Designing a minibinder against a Micromonosporaceae sigma-70 factor

How do you cover a helical surface where aromatic rings and small hydrophobic side chains sit right beside charged ones? That was the problem at this site on a DNA-directed RNA polymerase sigma-70 factor from Micromonosporaceae. Every structure and binding outcome below came from computation rather than experiment.

Target sequence: MGPPEKRDEDWFTGVYAASYEHVVRYGQRRLADDGAAAELAQEVFVIAWRRRREVPDRSLPWLYGVARRLLANRWRARKAAPDVLPMTDAGLLQEPGVCGADATVGVADLQAALATLTDLDQEILRLVGWEELTVAEAAQVLGCTRTTAAVRLHRARRRLNDAMSHRSESPVQQPVLARPRKVM

Starting binder, 70 residues: MSRLEDLLFQYRRAQMHLEINMRKLFEIEKRAKDGDGSDFDEDEYEFYALMITINEKFIDKLRREIKREE

Structure prediction before any mutation:
């Protein structure tokens, strides 16, 4: 891509058209409220307009980074002391489009296992898995190096696999397919 | 979801955004009138004005597509 083109109304309209659904969905997956997700998307694009000269040619990871920061601010503003719902957890447990009640059992198990992980583990798994970002793009969203993101992703995947195994051994024992756990 | 049902969903969501954006623009104008205008944010005003235009064009496009599917 050559140098940034002029960042006028036509440029913004193109970015909005290409990215709106992605940003709304990002919010829906992390907030249990479609109205709140739409409001988050509006705030993201206000910032994109104000800082349009700073938006990279690949705008979507930058927009997700803004969304992530805004979610942190909303969480702090709602409660003054964020002790109940880390913003990265809420949307996952209550995402209506992915987690429909009549979806597969595997989807419900995955979401439950994700909920047991730390906020950082959940977020990098979601960025790569649901937002379909590359590791480099996820690093951009998280504000870390590509190498750090790769390490975090590897560890998050291992922890998710462990949580999936422990979940299959909770109150309803899965049949033979569940592998026995060994030492932690 | 049929194509028509998807278009109707998108249409209702676009109308909701238009309403929100119009309300935001009104609030900015009201704040400017009620205060001394020192906290008026021109970029914010321009954003909501632009979004209203975007929403209206998209709503018109959806109306035409819905008509073709009916």
């Amino acid at each position: 891509m050559g140098p940034p083109e002029k960042r006028d109304e036509d440029w913004f309209t193109g970015v909005y058209a290409a990215s709106y659904e992605h940003v709304v969905r990002y919010g829906q997956r992390r907030l249990a409220d479609d109205g709140a997700a739409a409001e988050l998307a509006q705030e993201v694009f206000v910032i994109a307009w104000r800082r349009r000269r700073e938006v990279p040619d690949r705008s979507l990871p930058w927009l997700y980074g803004v969304a992530r920061r805004l979610l942190a601010n909303r969480w702090r503003a709602r409660k003054a002391a964020p002790d109940v719902l880390p913003m990265t957890d809420a949307g996952l447990l209550q995402e209506p489009g992915v987690c429909g009640a009549d979806a597969t059992v595997g989807v419900a198990d995955l979401q439950a296992a994700l909920a047991t992980l730390t906020d950082l583990d959940q977020e990098i798994l979601r960025l790569v898995g649901w937002e379909e970002l590359t590791v480099a793009e996820a690093a951009q969203v998280l504000g870390c190096t590509r190498t750090t993101a790769a390490v975090r992703l590897h560890r998050a995947r291992r922890r998710l696999n462990d949580a999936m195994s422990h979940r299959s051994e909770s109150p309803v024992q899965q049949p033979v397919l569940a592998r026995p756990r060994k030492v932690m | 979801m049929s194509r028509l049902e998807d278009l109707l969903f998108q249409y209702r969501r676009a109308q909701m955004h238009l309403e929100i954006n119009m309300r935001k623009l009104f609030e900015i104008e009201k704040r400017a009138k009620d205060g001394d205008g020192s906290d008026f944010d021109e970029d914010e005003y321009e954003f909501y004005a632009l979004m209203i235009t975007i929403n209206e064009k998209f709503i018109d496009k959806l109306r035409r597509e819905i008509k073709r599917e009916e």

Each variant was compared with the parent sequence, meaning the best design up to that point. All mutations were in the binder.

1. Arg13Tyr+His17Ile+Asn55Val. Arg13 and His17 both touched target Tyr20, with Arg13 also salt-bridging target Glu21, while Asn55 grazed target Tyr16. The predicted call was enhanced binding, and this became the parent sequence. Tyr13 spread over target Val24, Gln28, Ala37 and Ala38 and hydrogen-bonded to Asp34. Ile17 met target Tyr20 and Ala38, and Val55 met Tyr16. Broader nonpolar coverage probably outweighed the lost polar bonds.

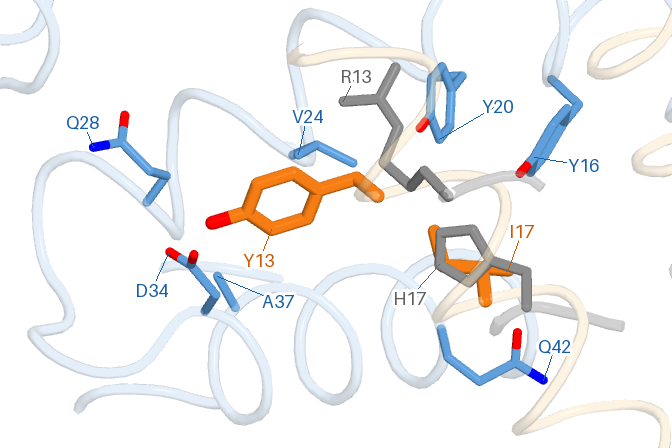
Arg13Tyr and His17Ile near target Tyr20, Val24 and Asp34, with old side chains gray, new ones orange and target residues blue. Here and below, any dashes link polar atoms that lie close in one sampled model; a bond that most other predictions lack is treated as absent in the text.

2. Met1Phe+Arg12Met+Met51Val. Met1 brushed target Arg25, Arg12 paired with target Asp34, and Met51 lay against target Phe12 and Tyr16. Benchmarked against the parent sequence, this ranked far lower for predicted binding. Met12 touched target Asp34 without a salt bridge, and the shorter Val51 no longer reached target Phe12. Either loss could have mattered.

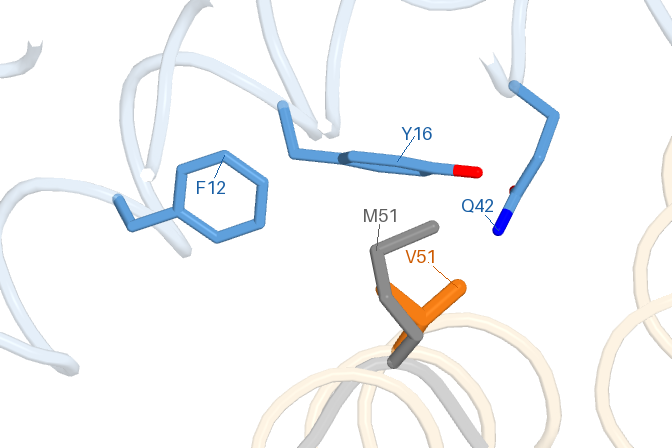
Met51Val beside target Phe12 and Tyr16.

3. Asp6Glu+Met16Asn+Asn21Tyr. Asp6 paired with target Arg25, Met16 covered target Asp34 and Ala38, and Asn21 hydrogen-bonded to target Gln42. Carrying these mutations, the modelled complex appeared much less stable. No reliable binding mode emerged, so reduced coverage at 16 and crowding at 21 were only guesses.

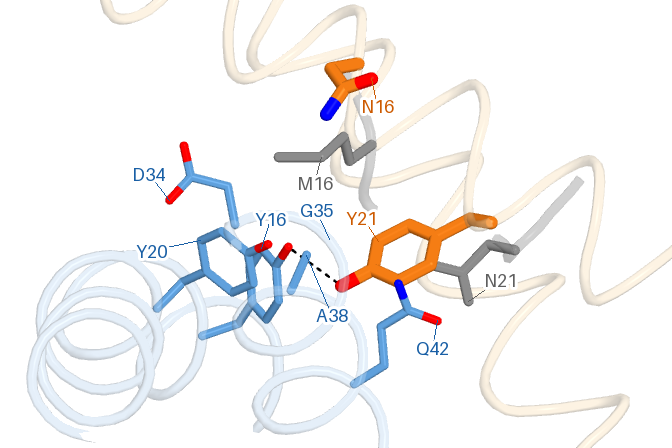
Met16Asn and Asn21Tyr near target Asp34, Ala38 and Gln42.

4. Met16Ser+Ile20Val+Met51Glu. Met16 and Ile20 flanked target Ala38, and Met51 sat against target Phe12 and Tyr16. The prediction was sharply reduced binding. The binder could not be placed with confidence, plausibly because two side chains shrank while a carboxylate was introduced beside aromatic rings.

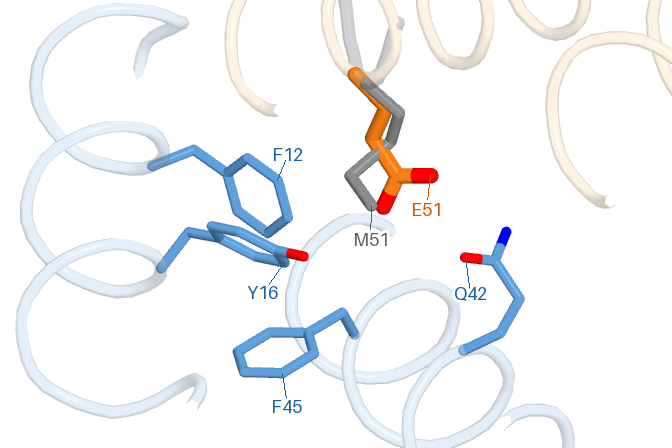
Met51Glu, laid onto the earlier design's pose, near target Phe12 and Tyr16.

5. Gln10Leu+Asp43Glu+Thr53Lys. Gln10 hydrogen-bonded to target Glu21, while Asp43 and Thr53 had no consistent partner. This variant ranked higher for predicted binding and became the parent sequence. Leu10 kept a backbone hydrogen bond to target Tyr20 and nestled against both Tyr20 and Glu21. That extra packing was the likeliest reason, although Glu43 and Lys53, still without partners, could have helped indirectly.

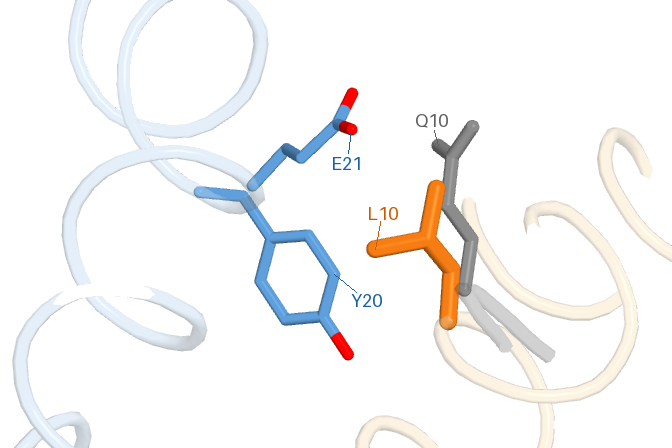
Gln10Leu beside target Tyr20 and Glu21.

6. Leu10Gly+Tyr48Leu+Leu50Gln. Leu10 rested on target Tyr20 and Glu21, Tyr48 skimmed target Gln42 and Val46, and Leu50 met target Glu9 and Trp49. The modelled complex looked far less stable, with no dependable docking position. Glycine removes a side chain and tends to weaken a helix, and glutamine may have suited the target's tryptophan poorly.

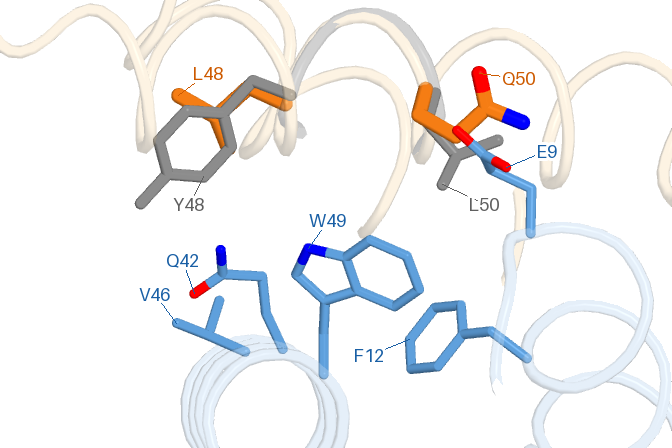
Leu50Gln and Tyr48Leu near target Glu9, Val46 and Trp49.

7. Asp6Trp+Ala14Phe+Phe47Ile. Asp6 paired with target Arg25, Ala14 had a backbone hydrogen bond to target Tyr20, and Phe47 spanned target Phe12, Val46 and Trp49. The predicted call was reduced binding. Phe14 reached target Tyr16 and Tyr20, but Trp6 could not form the salt bridge and Ile47 lost target Phe12. The added packing apparently did not compensate.

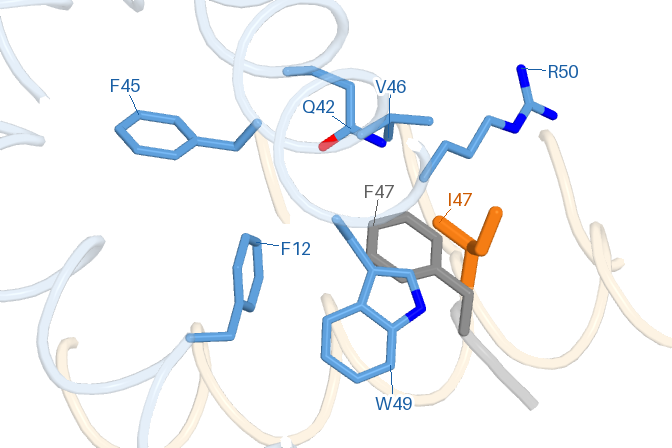
Phe47Ile near target Phe12, Val46 and Trp49.

8. Phe9Ala+Ala14Val. Phe9 covered target Val24, Arg25 and Gln28, and Ala14 sat by target Tyr20. Against the parent sequence, predicted binding ranked much lower. Ala9 fell out of contact, Val14 pressed on target Tyr20, and binder residues 10, 13 and 17 each lost an interaction, suggesting that the first helix had shifted.

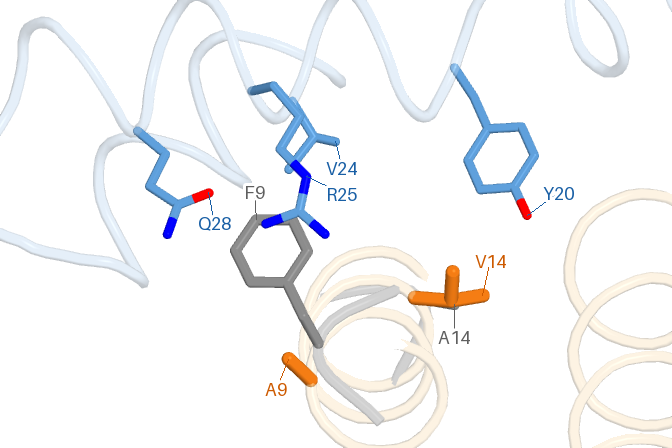
Phe9Ala and Ala14Val near target Tyr20, Val24, Arg25 and Gln28.

9. Phe9Trp+Ala14Thr. The same two residues were replaced, facing target Val24, Arg25 and Gln28, and Tyr20, respectively. The computed complex appeared much less stable. Trp9 kept its partners and Thr14 added a hydrogen bond to target Tyr20, so contacts did not explain the drop. Threonine, like valine, is beta-branched and may have fitted this helix badly.

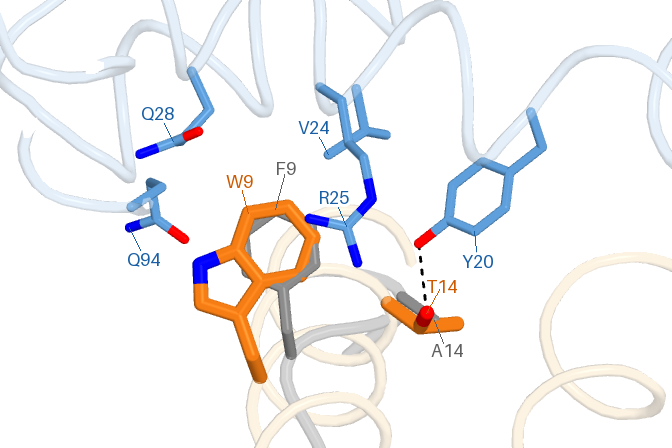
Phe9Trp and Ala14Thr near target Tyr20, Val24, Arg25 and Gln28.

10. Ile20Tyr+Asn21His+Ile54Leu. Ile20 touched target Ala38, Glu39 and Gln42, Asn21 bonded to that same glutamine, and Ile54 met target Phe12, Thr13 and Tyr16. Predicted binding fell steeply, and the binder's placement was uncertain. Two new rings may have crowded target Gln42, though the reshaped side chain at 54 could also have contributed.

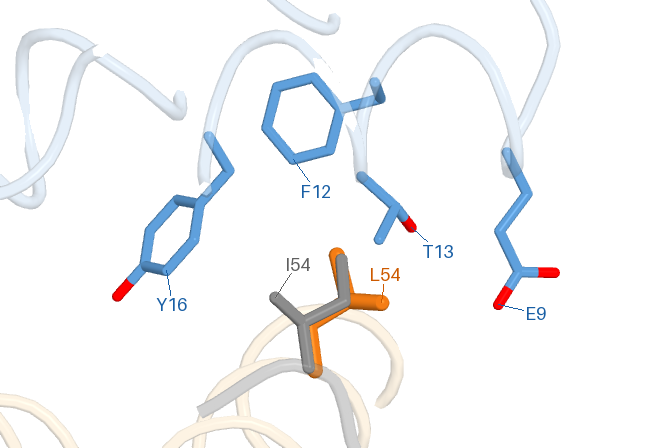
Ile54Leu near target Phe12, Thr13 and Tyr16.

11. Arg12Gln+Ile17Val+Tyr48Gly. Arg12 paired with target Asp34, Ile17 lay between target Tyr20 and Ala38, and Tyr48 was peripheral. The variant ranked far below the parent sequence for predicted binding and gave no trustworthy arrangement. Lost charge, trimmed packing and a glycine within the second helix were all possible causes.

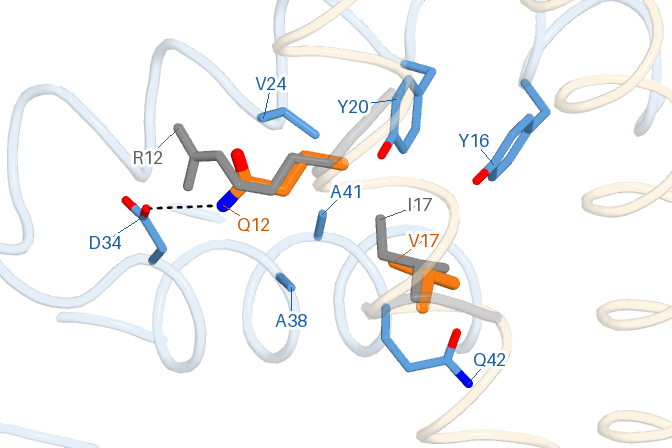
Ile17Val and Arg12Gln near target Tyr20, Asp34 and Ala38.

12. Leu10Ile+Ile20Lys. Leu10 lay against target Tyr20 and Glu21, and Ile20 against target Ala38, Glu39 and Gln42. With these mutations, the modelled complex seemed far less stable and its geometry was unresolved. Lysine might have paired with target Glu39, but any such benefit seemed outweighed by lost hydrophobic fit or the branching at 10.

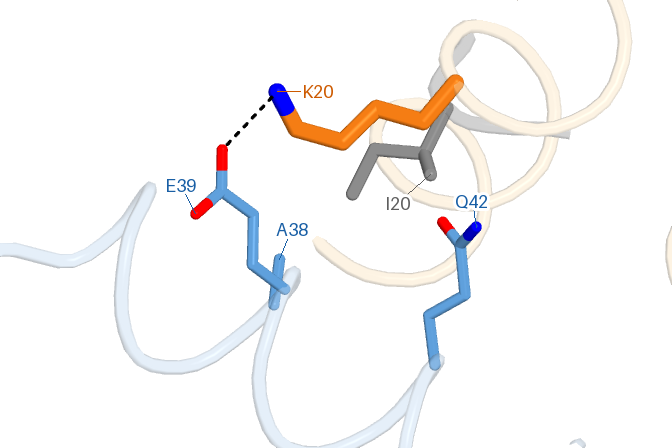
Ile20Lys near target Ala38, Glu39 and Gln42.

13. Tyr13Lys+Ala14Val+Phe58Tyr. Tyr13 covered the target patch around Val24 and Ala37, while Ala14 and Phe58 bordered target Tyr20. The predicted call was greatly reduced binding, without a convincing docked structure. Lysine probably could not replace the ring's broad surface, and Val14 again brought beta-branching.

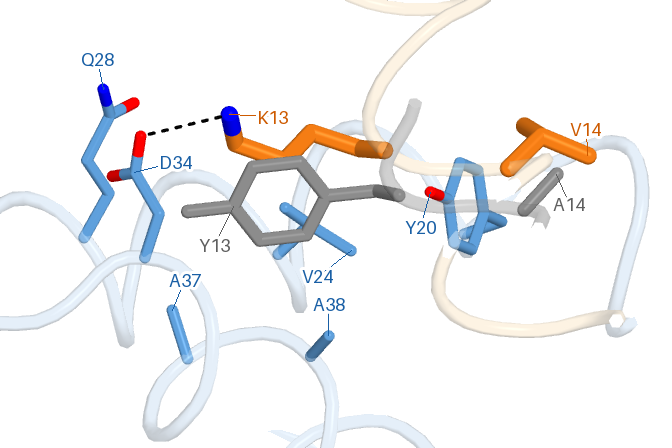
Tyr13Lys and Ala14Val near target Tyr20, Val24, Asp34 and Ala37.

14. Arg12Asp+Ala14Arg+Phe47Leu. Arg12 paired with target Asp34, Ala14 adjoined target Tyr20, and Phe47 spanned target Phe12, Val46 and Trp49. This ranked much lower for predicted binding. Arg14 leaned on target Tyr20, but Asp12 lost contact, plausibly through repulsion. Leu47 picked up target Arg50 yet, like Ile47, missed Phe12.

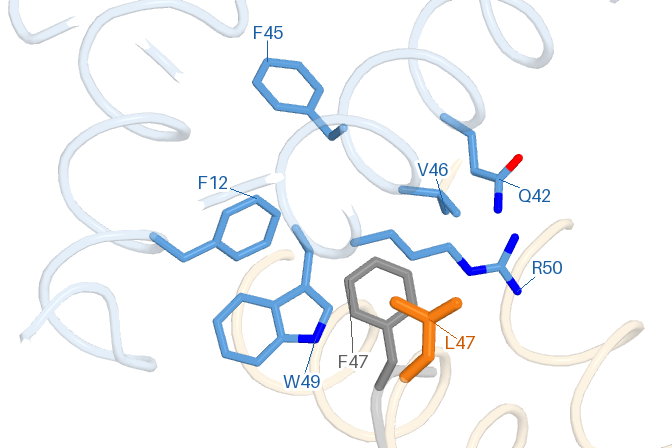
Phe47Leu near target Phe12, Val46, Trp49 and Arg50.

15. Lys24Arg+Phe58Leu. Lys24 had no lasting partner, and Phe58 touched target Tyr20. The modelled complex appeared more stable, and this became the parent sequence. Arg24 formed a salt bridge with target Glu39, and Leu58 stayed on target Tyr20. The new ion pair may have driven the gain, despite Ile17 losing target Tyr20 and Leu50 losing target Trp49.

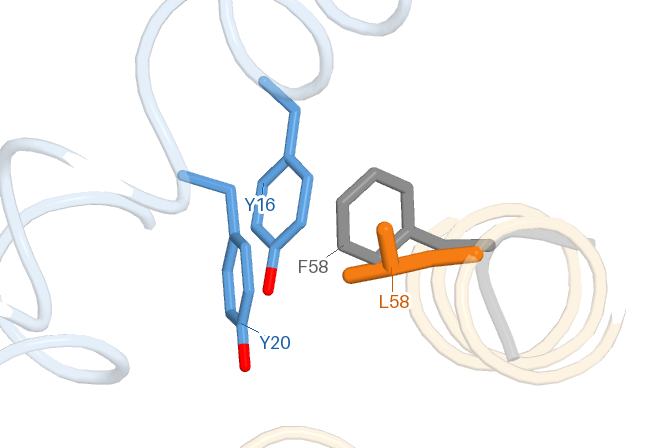
Phe58Leu beside target Tyr16 and Tyr20.

16. Tyr13Phe+Ala14Leu. Tyr13 covered its patch and hydrogen-bonded to target Asp34, while Ala14 bonded through its backbone to target Tyr20. Predicted binding was essentially unchanged, so the parent sequence stayed. Phe13 kept the packing without the hydrogen bond, and Leu14 displaced Leu10 as a partner of target Tyr20. The ring at 13 seemed to matter more than its hydroxyl, and size alone did not appear prohibitive at 14.

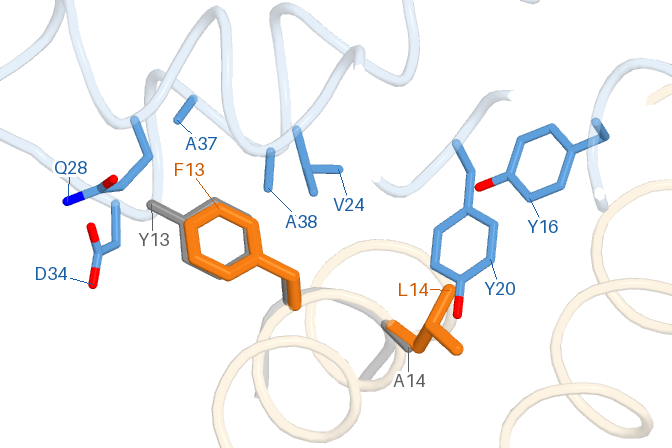
Tyr13Phe and Ala14Leu near target Tyr20, Val24 and Asp34.

17. Asp6Pro+Phe47Tyr+Ile54Trp. Asp6 paired with target Arg25, while Phe47 and Ile54 shared target Phe12. The variant ranked far lower for predicted binding. Pro6 lost the salt bridge, and Tyr47 left target Phe12 and Val46. Trp54 reached target Glu9 and Trp49 and hydrogen-bonded to Thr13, but both it and Val55 lost target Tyr16, so its bulk may have disturbed the fit.

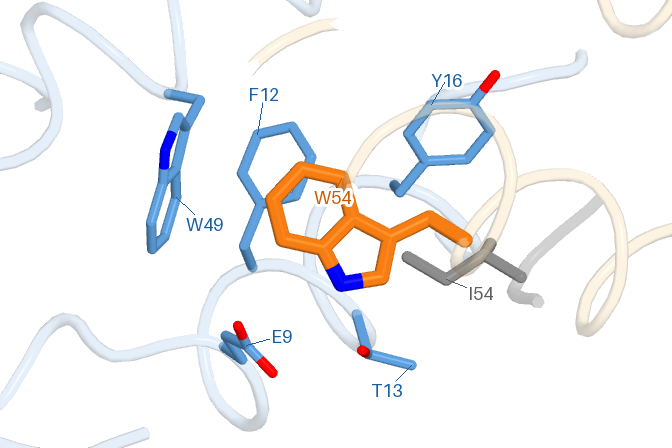
Ile54Trp near target Phe12, Thr13, Tyr16 and Trp49.

The best design was variant 15, which also carried the mutations from variants 1 and 5. It was predicted to bind far better than the start, with a confidently modelled interface.

Final sequence: MSRLEDLLFLYRYAQMILEINMRRLFEIEKRAKDGDGSDFDEEEYEFYALMIKIVEKLIDKLRREIKREE

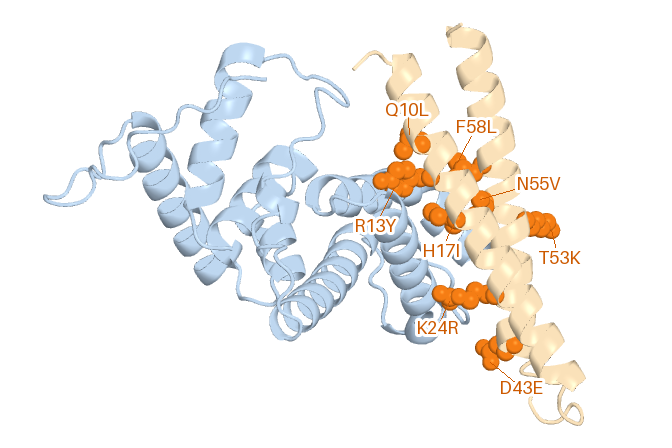
The final complex, with the target pale blue, the binder pale orange and side chains that differ from the start as orange spheres.

Mutations always came in groups, so what this target wants from any one position remains an inference. On the binder's first helix, the predictions favored an aromatic ring at 13 over target Val24, Ala37 and Ala38, with Phe9 against target Arg25 and Gln28. They favored Leu10 beside target Tyr20, and hydrophobic Met16, Ile17 and Ile20 around target Ala38. On the second helix, they favored Phe47, Met51 and Ile54 around target Phe12, with nonpolar side chains at 50, 55 and 58 alongside.

Polar residues were favored where they had a partner: binder Asp6 with target Arg25, Arg12 with target Asp34, Asn21 with target Gln42, and Arg24 with target Glu39. The predictions argued against breaking those pairs, shrinking or charging the hydrophobic side chains, losing contact with target Phe12, placing beta-branched residues at binder position 14, and putting glycine or proline into the helices.